# Interface Edits in a Minibinder Against a Gamma Carbonic Anhydrase Family Protein

The target is a gamma carbonic anhydrase family protein.

Target sequence: MLTAEDGEVRTGANVVVMENALIRGRGRHPAVLGDAVLIGPHAHINGATVEDEVFVATGVSMFPGAVAGTGSELRINSVLHVNSRLLPGVVVPIGWVAVGDPAELYSPDRHAEIWEIQRALDFEGTVYGVPADTPMRTIMARQADYYAAHLYDRRHAGR

Starting binder sequence: HRVLTPEEREHGEFGLKFLALFDEDDDPAEVERFSRVFAQTAFGISQEEFMAVAREALRERENQ

Folding the sequences together gives this model.
Amino acid sequence: MLTAEDGEVRTGANVVVMENALIRGRGRHPAVLGDAVLIGPHAHINGATVEDEVFVATGVSMFPGAVAGTGSELRINSVLHVNSRLLPGVVVPIGWVAVGDPAELYSPDRHAEIWEIQRALDFEGTVYGVPADTPMRTIMARQADYYAAHLYDRRHAGR
Amino acid sequence: HRVLTPEEREHGEFGLKFLALFDEDDDPAEVERFSRVFAQTAFGISQEEFMAVAREALRERENQ
Repeated sequence: MLTAEDGEVRTGANVVVMENALIRGRGRHPAVLGDAVLIGPHAHINGATVEDEVFVATGVSMFPGAVAGTGSELRINSVLHVNSRLLPGVVVPIGWVAVGDPAELYSPDRHAEIWEIQRALDFEGTVYGVPADTPMRTIMARQADYYAAHLYDRRHAGR
Repeated sequence: HRVLTPEEREHGEFGLKFLALFDEDDDPAEVERFSRVFAQTAFGISQEEFMAVAREALRERENQ
């Protein structure tokens, strides 16, 4: 298990985290996993809550403030967006996006509809605003350096 | 060097709010992957374009 080292990550009993999953918690957005949860390979859980008996499949992304309700399932490469709440027992199809509170399900090409829901959620209340002392220049410089270091790989990956 | 459309400016400004979730200690690869998924699913743009509109929004913010 490569990622659950942060003091802002909490888990219940019988949690399985598979290879290369990332569980990130920071400040007002801790990552919280309930009981009997499986986190699939390469899943990214960032400041989100995974309630009891949730199955998170390979490559799923959960964003800050998201809540996957008890017994729900996020299938391969699906997304639960910022501040979105997936109702108990709901299954997100492969590659689909759950957005809203309560979440509605969209195919990923419906990004304009997804954005209209996302923009209406309380982004400031769950995600940090952009305070004056944010290290934004540093973050962007590091992303630029990362991107430059991968110029060779871009010709081969394209993703 | 760019002129942002109103839509691109909105995306850039929300992009800054998204990037503010991260700090200097975060792995750039992780930041890239989260921002790529967000940009694609919320805006329908590449991670490269996401960063470009965010950078221009930051430049405009700093010039106000």

All structures and binding outcomes described here are computed, and none is measured.

## The first helix

The first candidate changes H to I at position 11 and F to Y at position 18. Against the running best, here the starting design, this is predicted to make a poorer binder. Position 11 loses its faint contact with target W115. Binder Y18 still rests on target F63, where its added hydroxyl may be poorly accommodated.

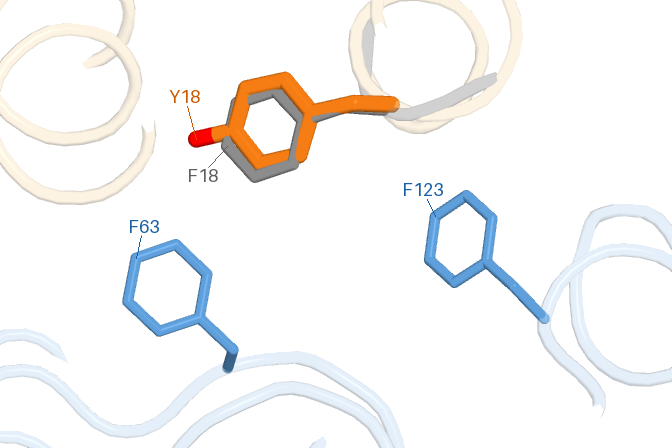
F to Y at position 18, overlaid on the new pose, with the old side chain gray, the new one orange and target F63 and F123 blue. Throughout, dashed lines are the polar contacts of just the one model drawn; the description keeps to bonds found in a majority of the models.

With E to F at position 10 and H to K at position 11, the binder is predicted to fall far short of the running best. Binder E10 lay against target W115 and formed a salt bridge with R119, which phenylalanine cannot do. That loss may matter, but the candidate cannot be placed reliably, so its contacts are unknown.

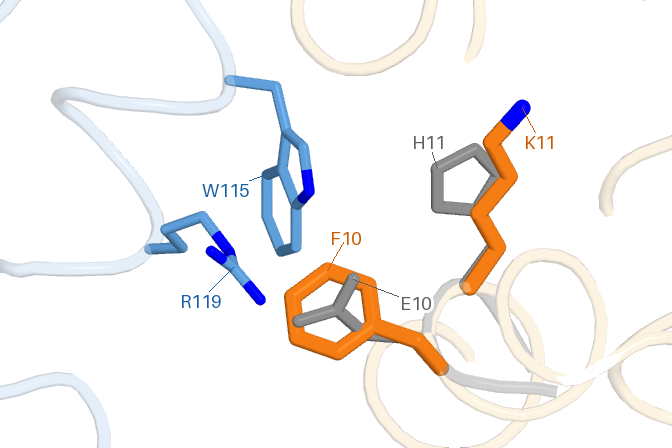
E to F at position 10 and H to K at position 11, laid onto the earlier pose beside target W115 and R119.

## The second and third helices

With R to H at position 33 and A to S at position 54, the modelled binder appears to bind more tightly. Binder H33 keeps arginine's packing against target H44 but trades hydrogen bonds to H44 and the H42 backbone for one to S61. Binder E30 now bonds to target H44, suggesting that the compact ring suits this polar patch. Position 54 only grazes target M140, before and after. Both edits are carried forward.

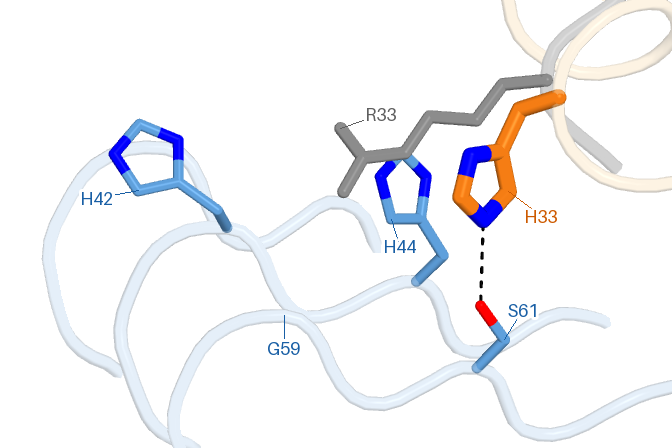
R to H at position 33, with target H42, H44, G59 and S61.

Predicted binding after H to R at position 33 and E to Q at position 62 is weaker. Arginine resumes its old contacts at the expense of the bond to target S61, while position 62 loses its salt bridge to target R137. This fits a preference for histidine at 33, although the lost charge could also explain it.

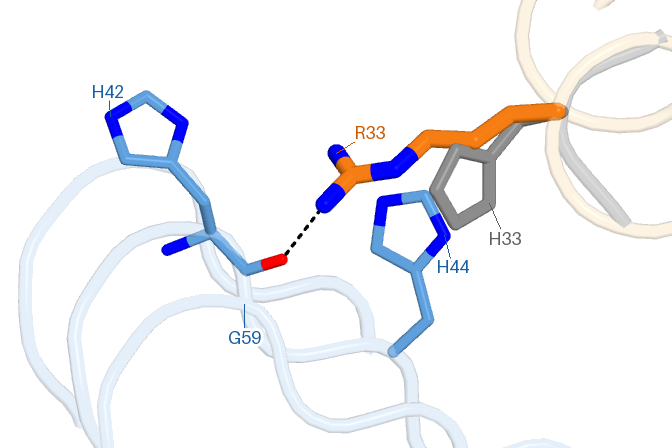
H to R at position 33, overlaid beside target H42, H44 and G59.

If Q to A at position 40 and A to P at position 42 were adopted, binding would be expected to suffer severely. Binder Q40 had a backbone hydrogen bond to target H111, and binder A42 touched target W115. No dependable pose emerges, plausibly because proline, lacking an amide hydrogen, disrupts the second helix.

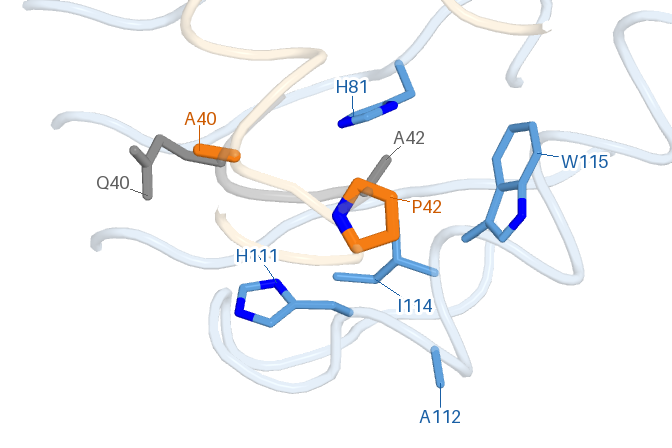
Q to A at position 40 and A to P at position 42, laid onto the earlier pose near target H81, H111 and W115.

The computed verdict on F to H at position 34 and E to K at position 48 is greatly reduced binding. Binder F34 nestles among target H44, N46, M62 and F63; the more polar histidine touches S61 but leaves N46 and M62. The charge reversal at 48 removes a salt bridge to target R154 and packing against Y147, so either edit could be responsible.

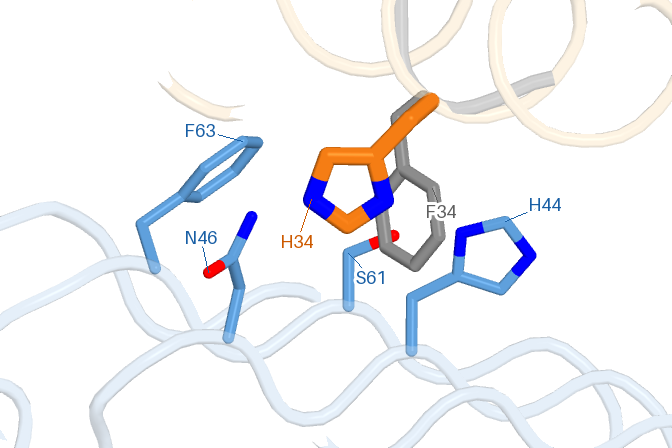
F to H at position 34, overlaid beside target H44, N46, S61 and F63.

## The loop and its flanking aromatic residues

Against the running best, F to Y at position 14 with D to E at position 25 is predicted to make a better binder. Binder Y14 keeps the contact with target W115 and adds F123. In the loop, the longer E25 forms a salt bridge with target R24, though it still lies near a like charge, now target E5 instead of D6. Binder F22 also settles against target N46 and P64, and binder D26 hydrogen-bonds to that same N46. Both edits are kept, their separate contributions unresolved.

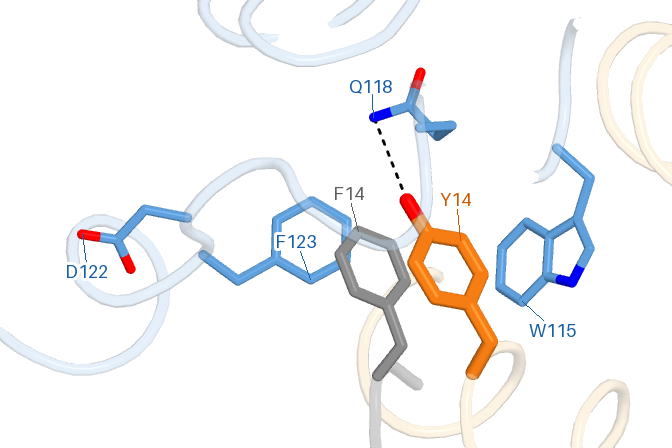
F to Y at position 14, with target W115, Q118, D122 and F123.

With H to N at position 33 and F to I at position 34, the binder is predicted to underperform the running best badly. Binder N33 loses the bond to target S61 and only brushes H44. Isoleucine keeps target H44 and F63 but misses N46 and M62, suggesting that it cannot fill the ring's space.

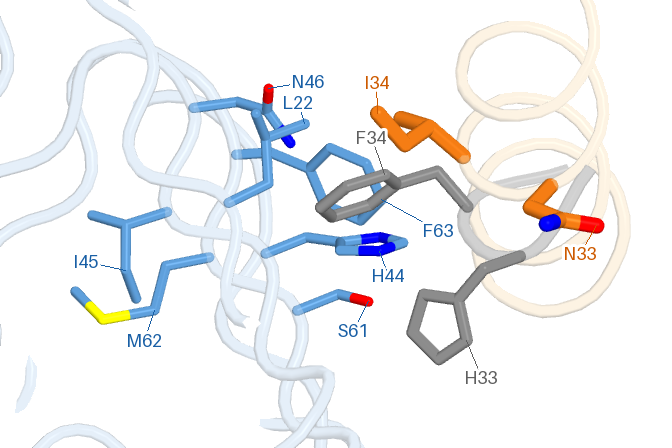
H to N at position 33 and F to I at position 34, with target H44, N46, S61 and F63.

With F to W at position 18 and R to D at position 61, the modelled binder appears to bind far less tightly. Tryptophan stays on target F63 but exchanges V82 for F123, and the pose shifts, drawing binder F22 off target N46 and P64. Position 61 hardly meets the target in either form, so bulk at 18 is the likelier cause.

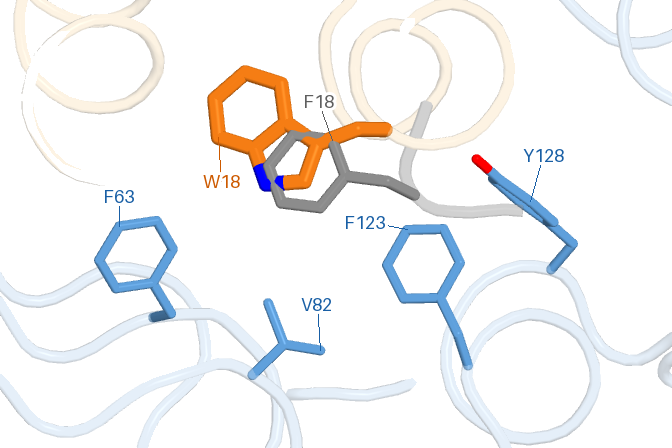
F to W at position 18, with target F63, V82, F123 and Y128.

Computed binding after F to L at position 22 and F to M at position 34 is much weaker. Binder L22 leaves target N46 and P64 for R26, while binder M34 loses target H44 and M62. Binder D23 also loses its salt bridge to target R26. Aliphatic chains seem a poor substitute for at least one of these flat rings.

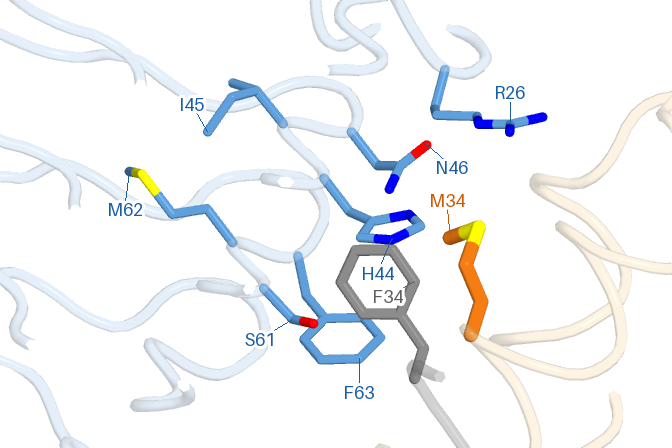
F to M at position 34, with target H44, N46, M62 and F63.

If L to W at position 16 and F to W at position 18 were adopted, binding would be expected to drop sharply. Binder W16 still meets target M140, but binder W18 loses target V82 while gaining P64 and F123. Again the pose shifts and binder F22 is dislodged, strengthening the inference that tryptophan is too large for position 18.

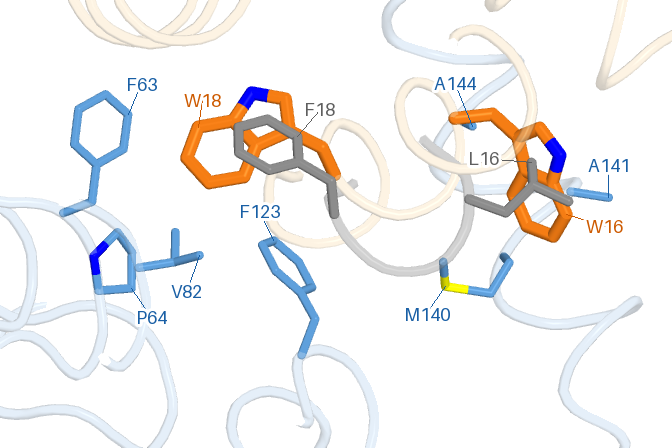
L to W at position 16 and F to W at position 18, with target F63, V82, F123 and M140.

The predicted verdict on Y to W at position 14 and F to Y at position 34 is much reduced binding. Binder W14 adds target R119, and binder Y34 hydrogen-bonds to the target backbone at H44, I45 and N46 while losing M62. The pose shifts and packing is lost at binder E10, F18 and F22, so accommodating the larger rings may cost more than the new bonds repay.

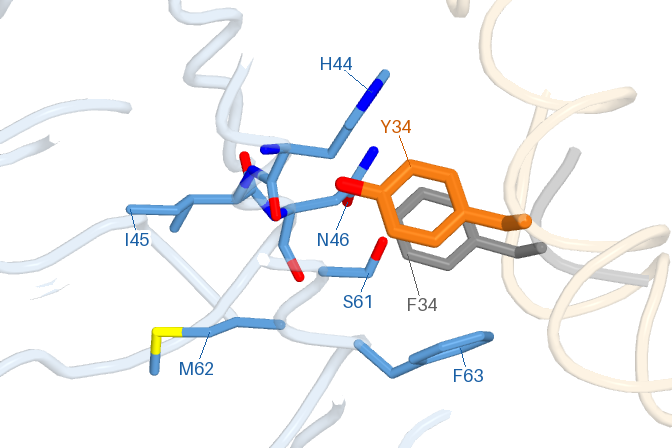
F to Y at position 34, with target H44, I45, N46 and M62.

Against the running best, L to P at position 19 with F to L at position 38 is predicted to make a far poorer binder. Binder L19 lay on target M140, and binder F38 spanned target F63, H81, W115 and Q118. The new pose is too uncertain to read, but proline may break the first helix, and leucine may underfill the site of the ring.

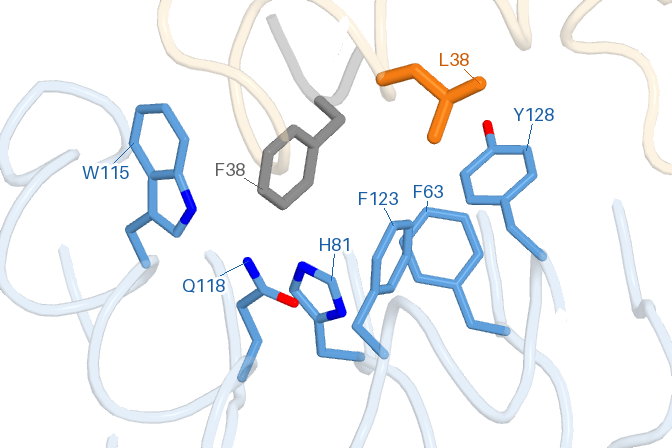
F to L at position 38, with target F63, H81, W115 and Q118.

With E to Q at position 32 and F to L at position 34, the binder is predicted to trail the running best widely. Position 32 moves from target Y147 to Y146 and gains a backbone hydrogen bond to Q143. Leucine loses target M62, and binder F22 slips off target N46 and P64, hinting that phenylalanine at 34 also supports the loop.

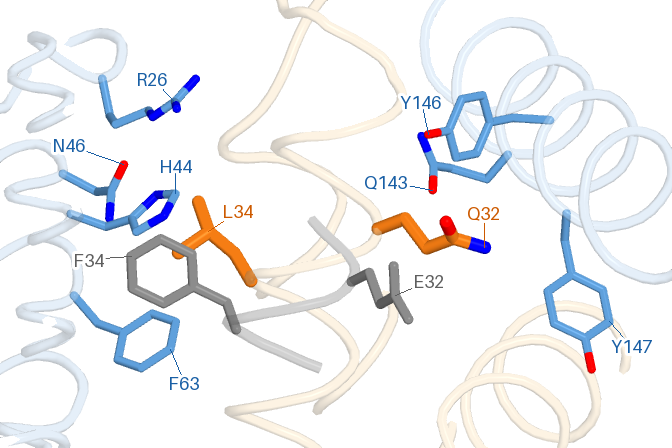
E to Q at position 32 and F to L at position 34, with target H44, F63, Q143 and Y146.

With F to N at position 34 and Q to E at position 40, the modelled binder appears to hold the target much less tightly. Position 40 retains its backbone bond to target H111. Asparagine hydrogen-bonds to target N46 but gives up all the ring's packing, which is probably the greater influence.

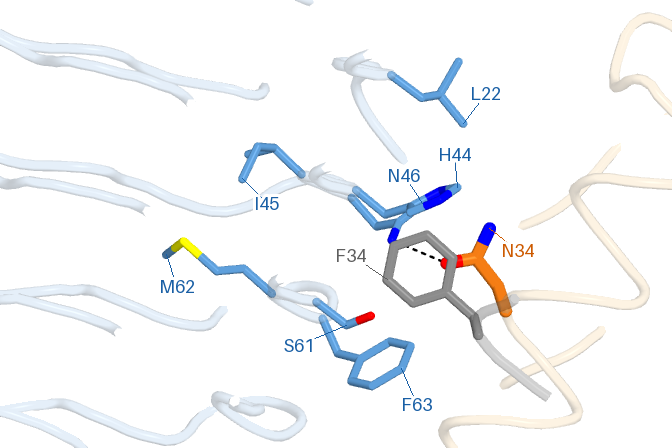
F to N at position 34, with target H44, N46, M62 and F63.

## Charged surfaces and neighbouring hydrophobic contacts

Predicted binding after A to S at position 20 and L to R at position 58 is about the same. Position 20 remains marginal to the interface. Arginine trades leucine's packing against target R137 and M140 for a salt bridge with D133, but lies near the positive R137. These effects may cancel, and neither edit is kept.

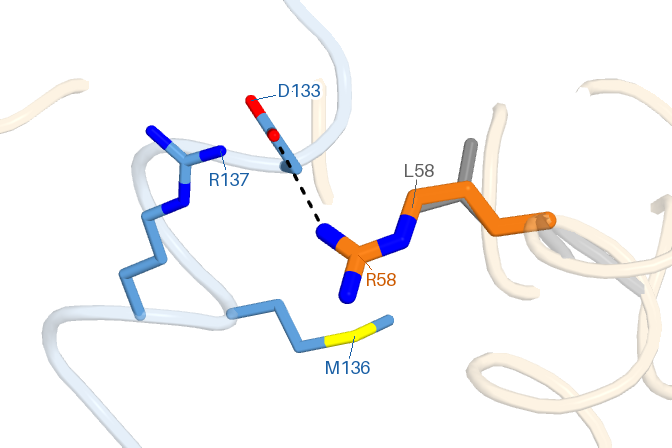
L to R at position 58, overlaid beside target D133, M136 and R137.

If K to I at position 17 and F to S at position 38 were adopted, binding would be expected to be severely compromised. No trustworthy pose results. Binder K17 only skimmed target F123, so suspicion falls on serine, too small and polar to replace a ring lodged among the target's aromatic residues.

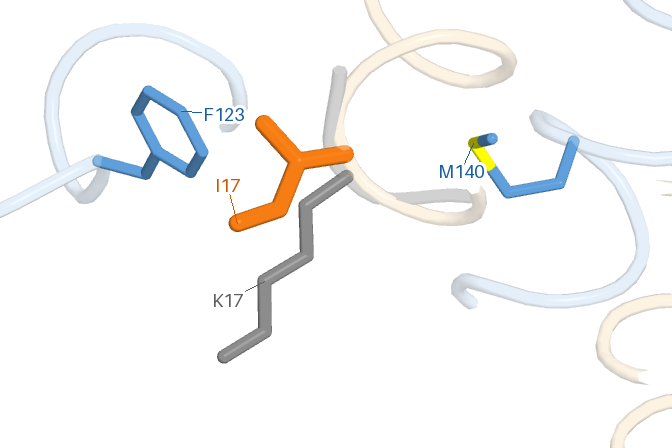
K to I at position 17, laid onto the earlier pose beside target F123 and M140.

The computed verdict on L to D at position 16 and F to M at position 22 is sharply reduced binding. Aspartate sets a charge against nonpolar target M140, a likely penalty, while binder M22 scarcely reaches target R26 and P64. The pose shifts, and binder D23 loses its salt bridges to target R24 and R26.

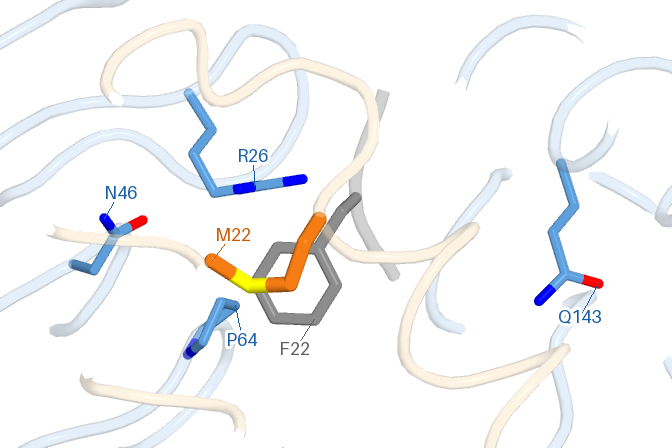
F to M at position 22, with target R26, N46, P64 and Q143.

Against the running best, A to P at position 29 with E to K at position 30 is predicted to make a much poorer binder. Proline gains contact with target Y146. Lysine stays on target L22 and pairs with D6, but loses the hydrogen bond to H44 and approaches R24 and R26, where repulsion may outweigh those gains.

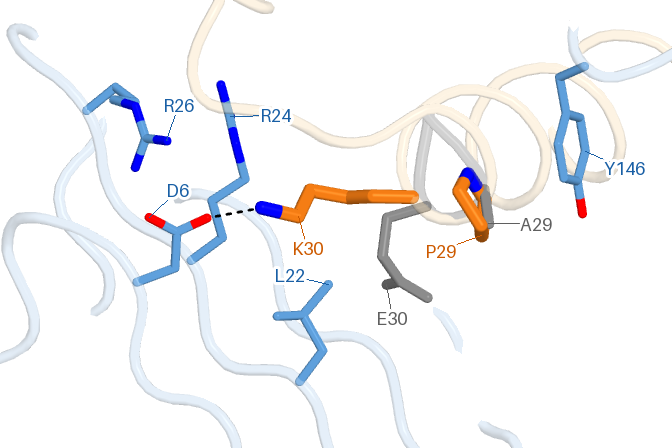
A to P at position 29 and E to K at position 30, overlaid beside target D6, L22, R24, R26 and Y146.

## The interface as a whole

The overall best design carries F to Y at position 14, D to E at position 25, R to H at position 33 and A to S at position 54. It is predicted to bind far better than the starting design, through a confidently modelled interface.

Final binder sequence: HRVLTPEEREHGEYGLKFLALFDEEDDPAEVEHFSRVFAQTAFGISQEEFMAVSREALRERENQ

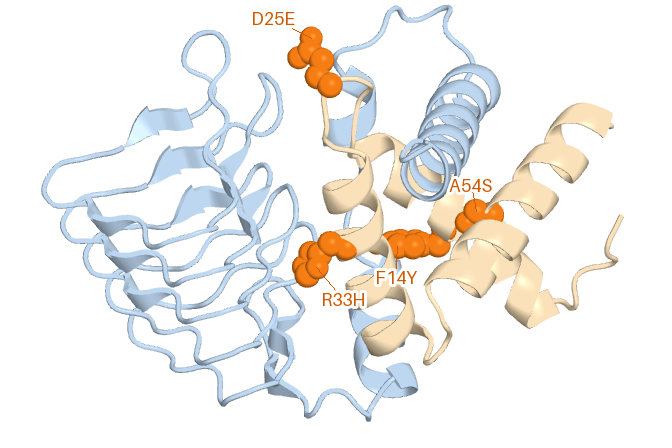
The final complex, with the target pale blue, the binder pale orange and side chains that differ from the start as orange spheres.

The predictions favor a closely fitted aromatic core, although paired edits leave each position's role an inference. Binder F18, F34 and F38 surround target F63, binder F22 covers target N46 and P64, and binder Y14 meets target W115 and F123. Every candidate replacing one of those four phenylalanines fares worse, with the broadest evidence at position 34.

Around this core, the predictions favor acidic binder residues at 23, 25 and 26 facing target R24 and R26, glutamate at 10 and 30 for target R119 and H44, histidine at 33 for target S61, and leucine at 16 and 19 against target M140. Positions 20 and 58 seem more tolerant. The changes to avoid are larger rings at 18 or 34, nonaromatic replacements in the core, proline at 19 or 42, and positive charge at 30 beside the target's arginines.